Client: The target is a PD(D/E)XK endonuclease domain-containing protein: MRNSKAIGDETESRALSELLTHGYSVSIPFGDNDRYDLVVDDGDELYRIQCKTGWPNKDETLRFNTHSQTGKNGTYHERTYHGDIDAFLVYYPETETFYWIDIADATEQKMELRFESEIDHPSINWAREYEFDGTIP

The starting nanobody is: QVQLVESGGGMVQPGGSLRLSCAASGFDSSDYWMSWVRRAPGKGPEWVSYINGSGAFTLYADSVKGRFTISRDNAKNTLYLQMNSLKPEDTALYYCARVDMFYETYDYWGQGTQVTVSS

Predicted structure:
């Protein structure tokens, strides 16, 4: 049984509300054939956005999927979004916070954002650096 | 070893209430979204509700909204489903399940607890 539709629908609804609250124009593609959920217009550019739900992971991180999954007769397929979208807009329900991840920064299957660590290393994706404050980076 | 054990089912008349529990062991349930899923006689599984790790974010199937409340007590590693205004169509075997957000499926299930609503 797939469990993603209700969670995804809620995240998309909250993402739409968040973007509108910050004064952006938002378009929703008609149908279900597109690999993005929203198009955001900042007055200068259009951004194709995939909405994702983050979940807690160990060691003060959140994780979200950067791939899509398709099931067909018991066969699982993964696809990346590179080339299909401009960014992920990630909702983390635990803190009711949005994160904007440019597709160029995204990994191919899942990505972790770290809230805290005793070690500061260049490979760490710090959550605070992706937090969406209403400004598209 | 991950284990989920449901309890609290039983027979109840229409309009009655029951509270289901799901005791989790072998993992910290606060790290996971959890779900209630039910299976009525002769039917496939039907999703009932989701709850996130903290318990602050909940979702419900349309058929149960306003009647059922999902909650969790992370100190007890326990998931709950408060079922009010029960109807005969709520008769089912109720499972708690741990959500795998990466594969978008359930990776562990309990054995279920039976709820029967009849006059």
């Amino acid at each position: 049984m797939r469990n993603s539709k209700a969670i995804g629908d809620e995240t998309e609804s909250r993402a739409l509300s968040e973007l509108l609250t910050h004064g952006y124009s938002v378009s929703i593609p008609f149908g279900d054939n597109d690999r993005y959920d929203l198009v955001v217009d900042d007055g200068d550019e259009l951004y194709r956005i995939q909405c994702k739900t983050g979940w807690p992971n160990k060691d003060e991180t959140l994780r979200f999927n950067t791939h899509s999954q398709t099931g067909k007769n018991g066969t699982y397929h993964e696809r990346t979004y590179h080339g299909d979208i401009d960014a992920f807009l990630v909702y983390y329900p635990e803190t009711e916070t949005f994160y904007w991840i440019d597709i160029a920064d995204a990994t191919e299957q899942k990505m972790e954002l770290r809230f805290e660590s005793e070690i500061d290393h260049p490979s760490i994706n710090w959550a605070r650096e992706y937090e969406f404050d209403g400004t598209i980076p | 070893q991950v284990q989920l054990v449901e309890s609290g089912g039983g027979m109840v008349q229409p309009g009655g209430s029951l509270r289901l529990s799901c005791a989790a062991s072998g993992f910290d349930s606060s790290d996971y979204w959890m779900s209630w899923v039910r299976r009525a006689p002769g039917k496939g599984p039907e999703w009932v509700s989701y709850i996130n790790g903290s318990g602050a974010f909940t979702l419900y199937a349309d058929s149960v909204k306003g009647r059922f409340t999902i909650s969790r007590d992370n100190a007890k590693n326990t998931l709950y489903l408060q079922m009010n205004s029960l109807k005969p169509e709520d008769t089912a075997l109720y499972y708690c399940a741990r959500v795998d957000m990466f594969y978008e499926t359930y990776d562990y299930w309990g054995q279920g607890t039976q709820v029967t609503v009849s006059s």

Consultant: The structures and the changes in binding are all computed predictions, with no measurement behind them.

Client: Numbering each chain sequentially, what do V99L and Y103F do together in the binder's CDR3?

Consultant: Computed binding goes down sharply. Originally Val99 only grazes target Asn3, and Tyr103 grazes target Gln69, Tyr76 and Glu78. The variant has no reliable placement on the target. Such light contacts don't explain the loss, and neither replacement can be blamed alone. The start remains the current lead.

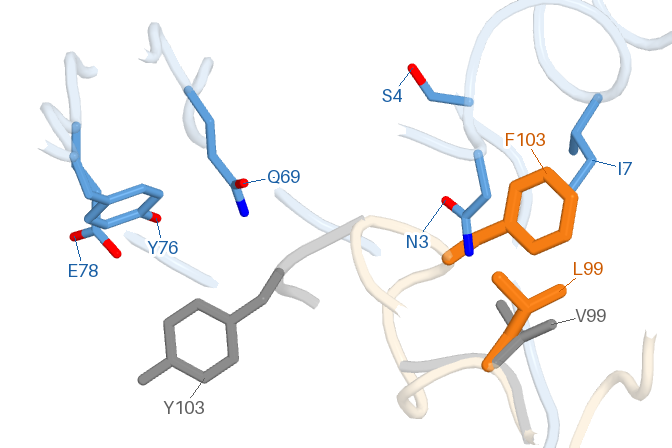
V99L and Y103F overlaid on the earlier pose near target Asn3, Gln69 and Tyr76, with old side chains gray, new ones orange and target residues blue. Each close-up shows one of several predicted models, with close polar atoms joined by dashes; the description keeps to bonds found in a majority of the models.

Client: What about S54R in CDR2?

Consultant: It is predicted to be harmless, without benefit, and is not kept. Ser54 brushes target Glu94, whereas arginine packs against it and hydrogen-bonds to its backbone. Binder Tyr50 gains a bond to target Ser4, but binder Glu104 and Thr105 lose polar links to target Met1, Arg2 and Asn3. The gains and losses may cancel.

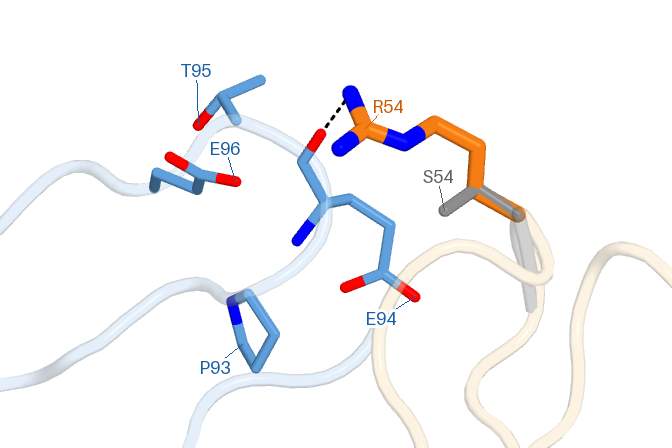
S54R beside target Pro93, Glu94 and Thr95.

Client: And W33F in CDR1 with N52S in CDR2?

Consultant: The modelled interaction gets stronger, and this variant becomes the current lead. Trp33 lies against target Ile7, Thr53 and Pro93; the smaller Phe33 exchanges Thr53 for Trp55. Ser52 hydrogen-bonds to target Glu94, which Asn52 hardly reached. Binder Pro45 and Glu104 each lose a contact at the target's N-terminus. Either the ring's fit or the new bond could account for the gain.

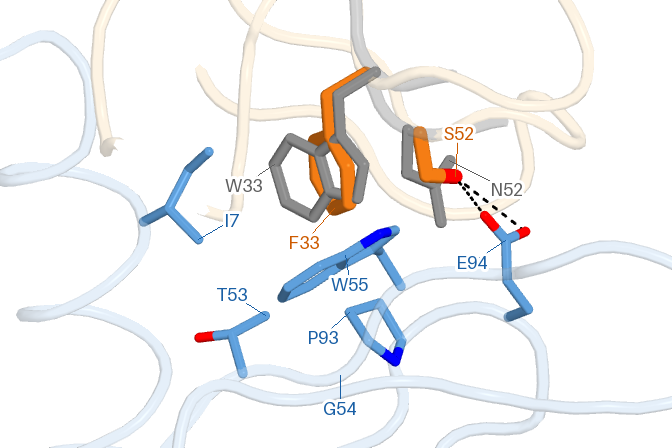
W33F and N52S with target Ile7, Trp55, Pro93 and Glu94.

Client: How does F33I fare alongside F102M in CDR3?

Consultant: The pair is predicted to be very harmful, leaving no dependable pose. In the current lead, Phe33 meets target Ile7, Trp55 and Pro93, while Phe102 rests on target Trp55, His67 and Lys110. Both rings around Trp55 disappear at once, so their shares of the loss are unknown.

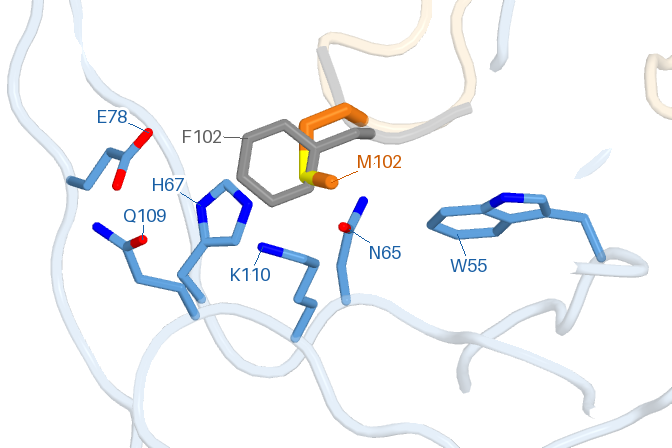
F102M overlaid on the earlier pose near target Trp55, His67 and Lys110.

Client: What does Y50I do in CDR2?

Consultant: Computed binding holds steady, and Tyr50 stays. Isoleucine gives up the hydrogen bond to the backbone of target Asn3 and the packing on Ala6, but still contacts Asn3 and Ile7. Binder Val99 also settles against Asn3. The tyrosine hydroxyl seems dispensable here.

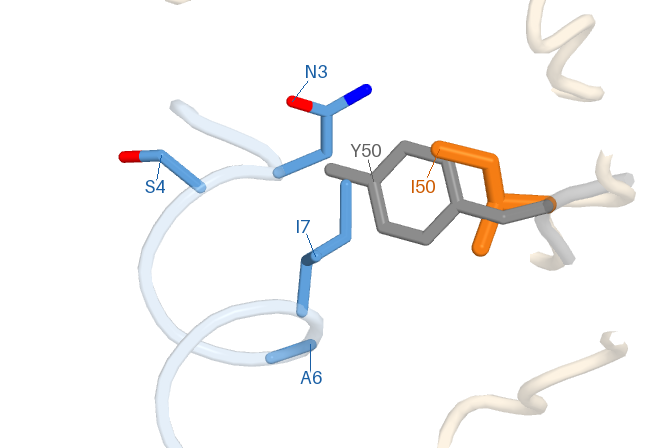
Y50I beside target Asn3, Ala6 and Ile7.

Client: And G55A, in the same loop?

Consultant: It is predicted to be harmless but no help, so glycine remains. Gly55 skims target Glu94, and alanine makes no lasting contact, suggesting that the added methyl has nothing to pack against.

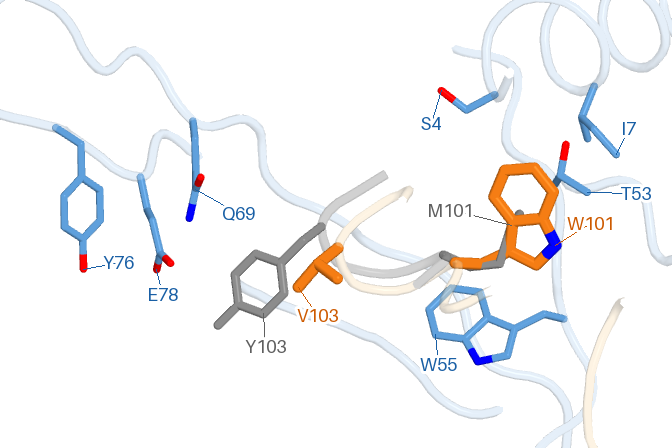
G55A, with no target residue close enough to draw.

Client: What happens with D31E in CDR1?

Consultant: The modelled interaction is about the same, and Asp31 is retained. Aspartate just reaches target Pro56; the longer glutamate also approaches Lys58, without forming a salt bridge. Elsewhere, binder Pro45 regains target Met1 while binder Phe33 loses target Pro93.

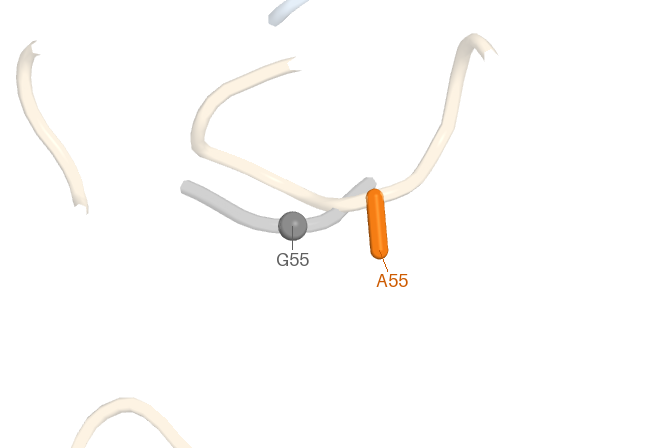
D31E near target Pro56 and Lys58.

Client: What about Y103F by itself?

Consultant: Computed binding goes down steeply, and no trustworthy pose emerges. In the current lead, Tyr103 packs against target Tyr76 and bonds through its backbone to target Arg2. Phenylalanine removes only the hydroxyl and could in principle do both, so these contacts don't explain the drop.

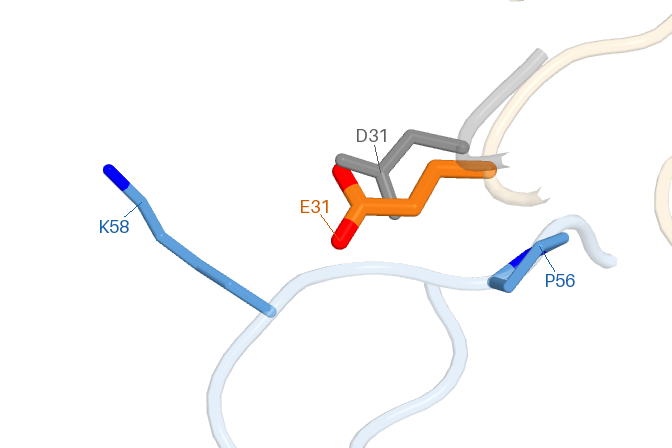

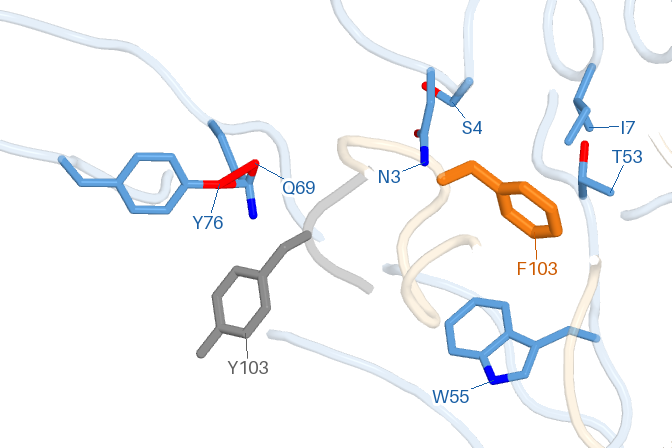

Y103F overlaid on the earlier pose near target Asn3, Gln69 and Tyr76.

Client: And F33L alone?

Consultant: This is predicted to be very harmful, again without a reliable pose. Leucine is hydrophobic too, but it is branched where phenylalanine is flat. The patch formed by target Ile7, Trp55 and Pro93 probably needs an aromatic face, which both Trp33 and Phe33 provide.

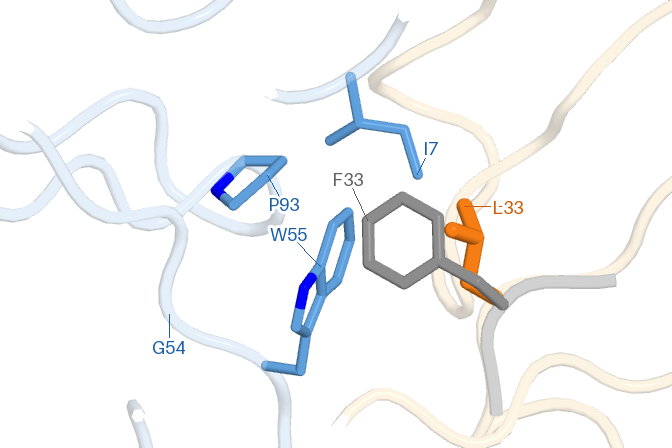
F33L among target Ile7, Trp55 and Pro93.

Client: How does F57Y in CDR2 compare?

Consultant: The modelled interaction gets weaker, so it is set aside. Both rings contact target Glu10, Arg14, Tyr91 and Pro93. The added hydroxyl may be awkward to accommodate, though the unchanged contacts give no clear cause.

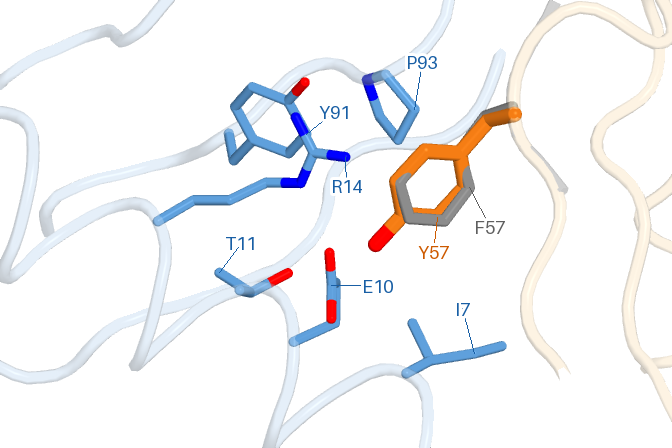
F57Y with target Glu10, Arg14, Tyr91 and Pro93.

Client: What does S54R do now that Phe33 and Ser52 are present?

Consultant: Computed binding goes up, making this the current lead. Ser54 bonds to target Glu94 through both side chain and backbone. Arginine keeps the backbone bond, lies along target Pro56 and Glu94, hydrogen-bonds to the backbone of Lys58 and forms a salt bridge with Asp59. Its length and positive charge suit these acid-bearing loops.

Binder Asp31 also engages target Asn57 and Lys58, and binder Ala56 bonds to Glu94, although binder Phe33 and Phe57 each shed some packing. The same replacement was neutral earlier, so its value appears to depend on the residues at 33, 52 or both.

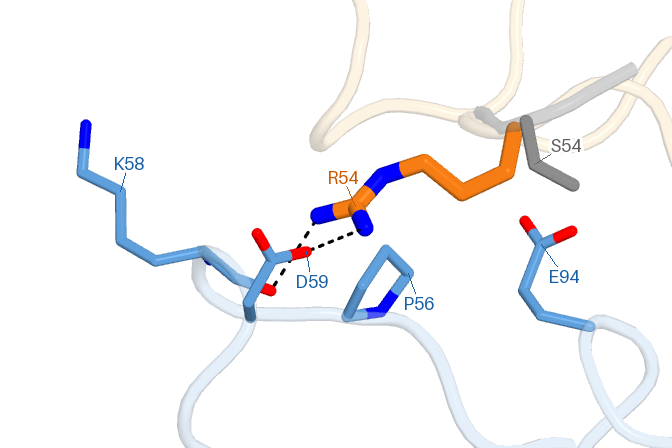
S54R with target Pro56, Lys58, Asp59 and Glu94.

Client: What about Y106Q in CDR3?

Consultant: It is predicted to be harmless, and is not carried forward. Tyr106 rests on target Met1 and Asn3, while glutamine only brushes Met1. That packing apparently contributes little.

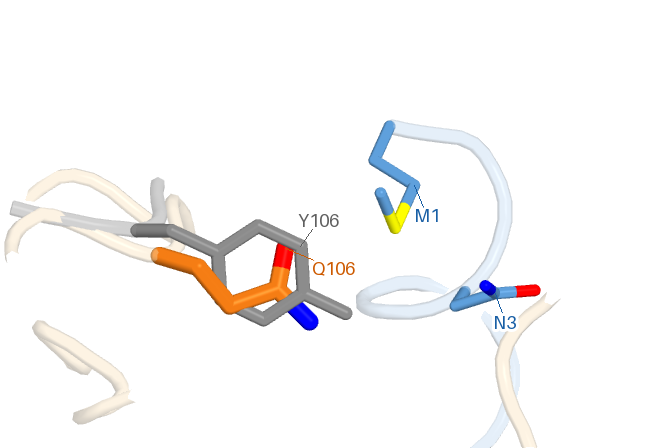
Y106Q beside target Met1 and Asn3.

Client: And Y103F with Arg54 in place?

Consultant: This time computed binding is essentially unchanged, and tyrosine stays. Here Tyr103 only skims target Gln69 and Glu78, and Phe103 makes a backbone hydrogen bond to Gln69. The earlier penalty seems tied to that particular background, which argues against a general need for the hydroxyl.

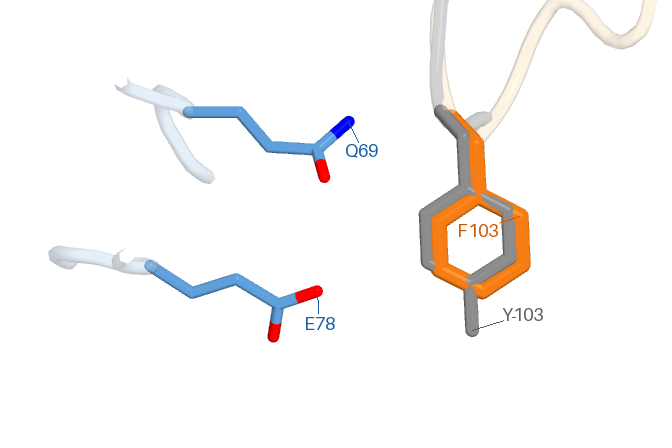
Y103F near target Gln69 and Glu78.

Client: How does M101F in CDR3 turn out?

Consultant: The modelled interaction gets much weaker. Both residues pack against target Ile7, Thr53 and Trp55 and bond through the backbone to Asn65. Binder Phe33 regains target Pro93, but binder Asp31 loses target Asn57 and Lys58, and binder Tyr50 loses its packing on target Asn3. A rigid ring in place of flexible methionine may shift the binder enough to disturb other loops.

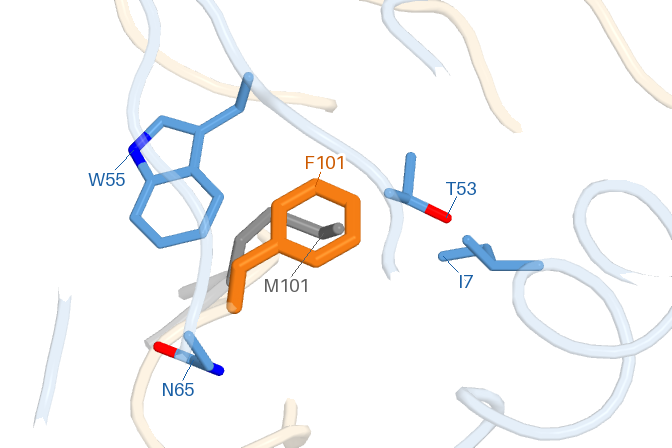
M101F with target Ile7, Thr53, Trp55 and Asn65.

Client: What about F33M combined with T105S in CDR3?

Consultant: Computed binding goes down a long way. Met33 keeps target Ile7 but loses Trp55, while Ser105 preserves threonine's backbone bond to target Asn3. Binder Asp31 and Arg54 also lose contacts along target Pro56 to Lys58. The missing ring is a plausible cause, given F33L, but this variant doesn't isolate it.

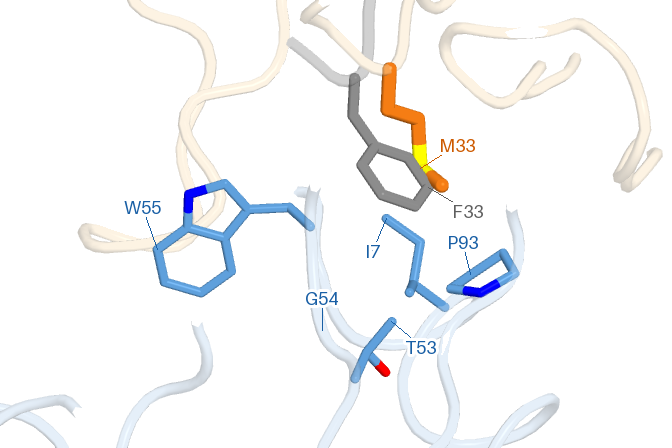
F33M near target Ile7, Thr53 and Trp55.

Client: What does F57L do?

Consultant: It is predicted to be very helpful, and the variant becomes the current lead. Leucine keeps phenylalanine's packing on target Glu10 and Pro93 but gives up Arg14, and binder Phe33 gains target Thr53. Since the larger tyrosine fared worse, a compact side chain may let the binder seat better against the target helix.

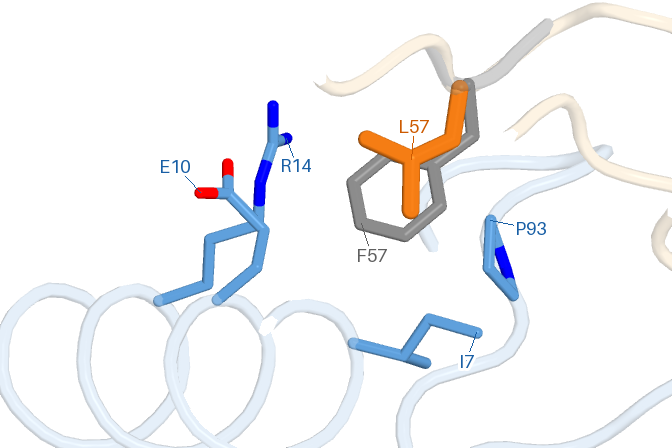
F57L beside target Glu10, Arg14 and Pro93.

Client: And Y103Q?

Consultant: The modelled interaction stays level, so Tyr103 is retained. Either side chain merely grazes target Gln69, which fits a position with little to do in this background.

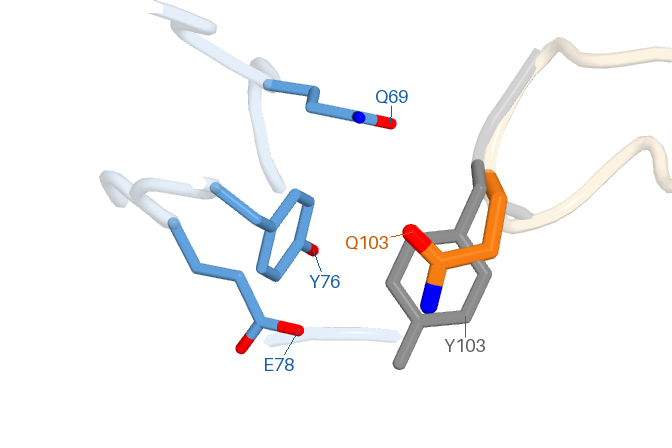
Y103Q near target Gln69, Tyr76 and Glu78.

Client: Which design ranks highest overall?

Consultant: The one carrying W33F, N52S, S54R and F57L. Its predicted binding is far stronger than the start's, and its interface is modelled with confidence: QVQLVESGGGMVQPGGSLRLSCAASGFDSSDYFMSWVRRAPGKGPEWVSYISGRGALTLYADSVKGRFTISRDNAKNTLYLQMNSLKPEDTALYYCARVDMFYETYDYWGQGTQVTVSS

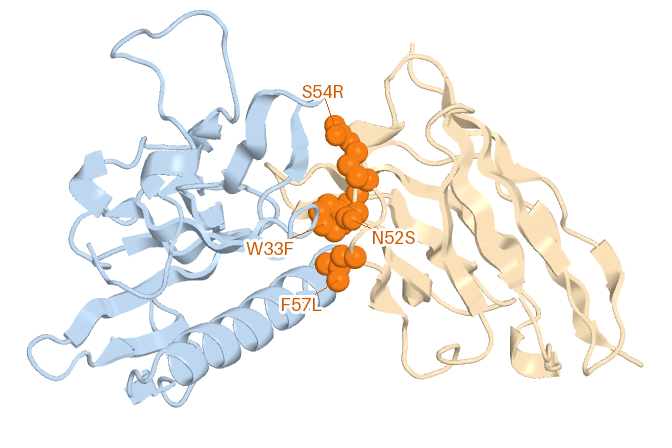
The whole final complex, target pale blue and binder pale orange, with side chains that differ from the start as orange spheres.

Client: So what does this target want from a binder?

Consultant: The predictions favor a closely fitted hydrophobic center on target Ile7, Thr53 and Trp55, supplied by an aromatic ring at binder position 33 and flexible methionine at 101. Beside it, binder Phe102 packs on target His67, Gln109 and Lys110, although it is never varied alone.

In CDR2, they favor a small hydrogen-bonding serine at 52 facing target Glu94, a preference seen only together with Phe33. With that pair present, arginine at 54 reaches target Asp59. Compact leucine at 57 suits target Glu10 and Pro93. Binder positions 31, 50, 55 and 106 tolerate the replacements tried, without gain.

They disfavor aliphatic residues at 33, aromatic bulk at 101 and tyrosine at 57. Position 103 calls for caution, because the same replacement can be predicted harmless in one design and very harmful in another.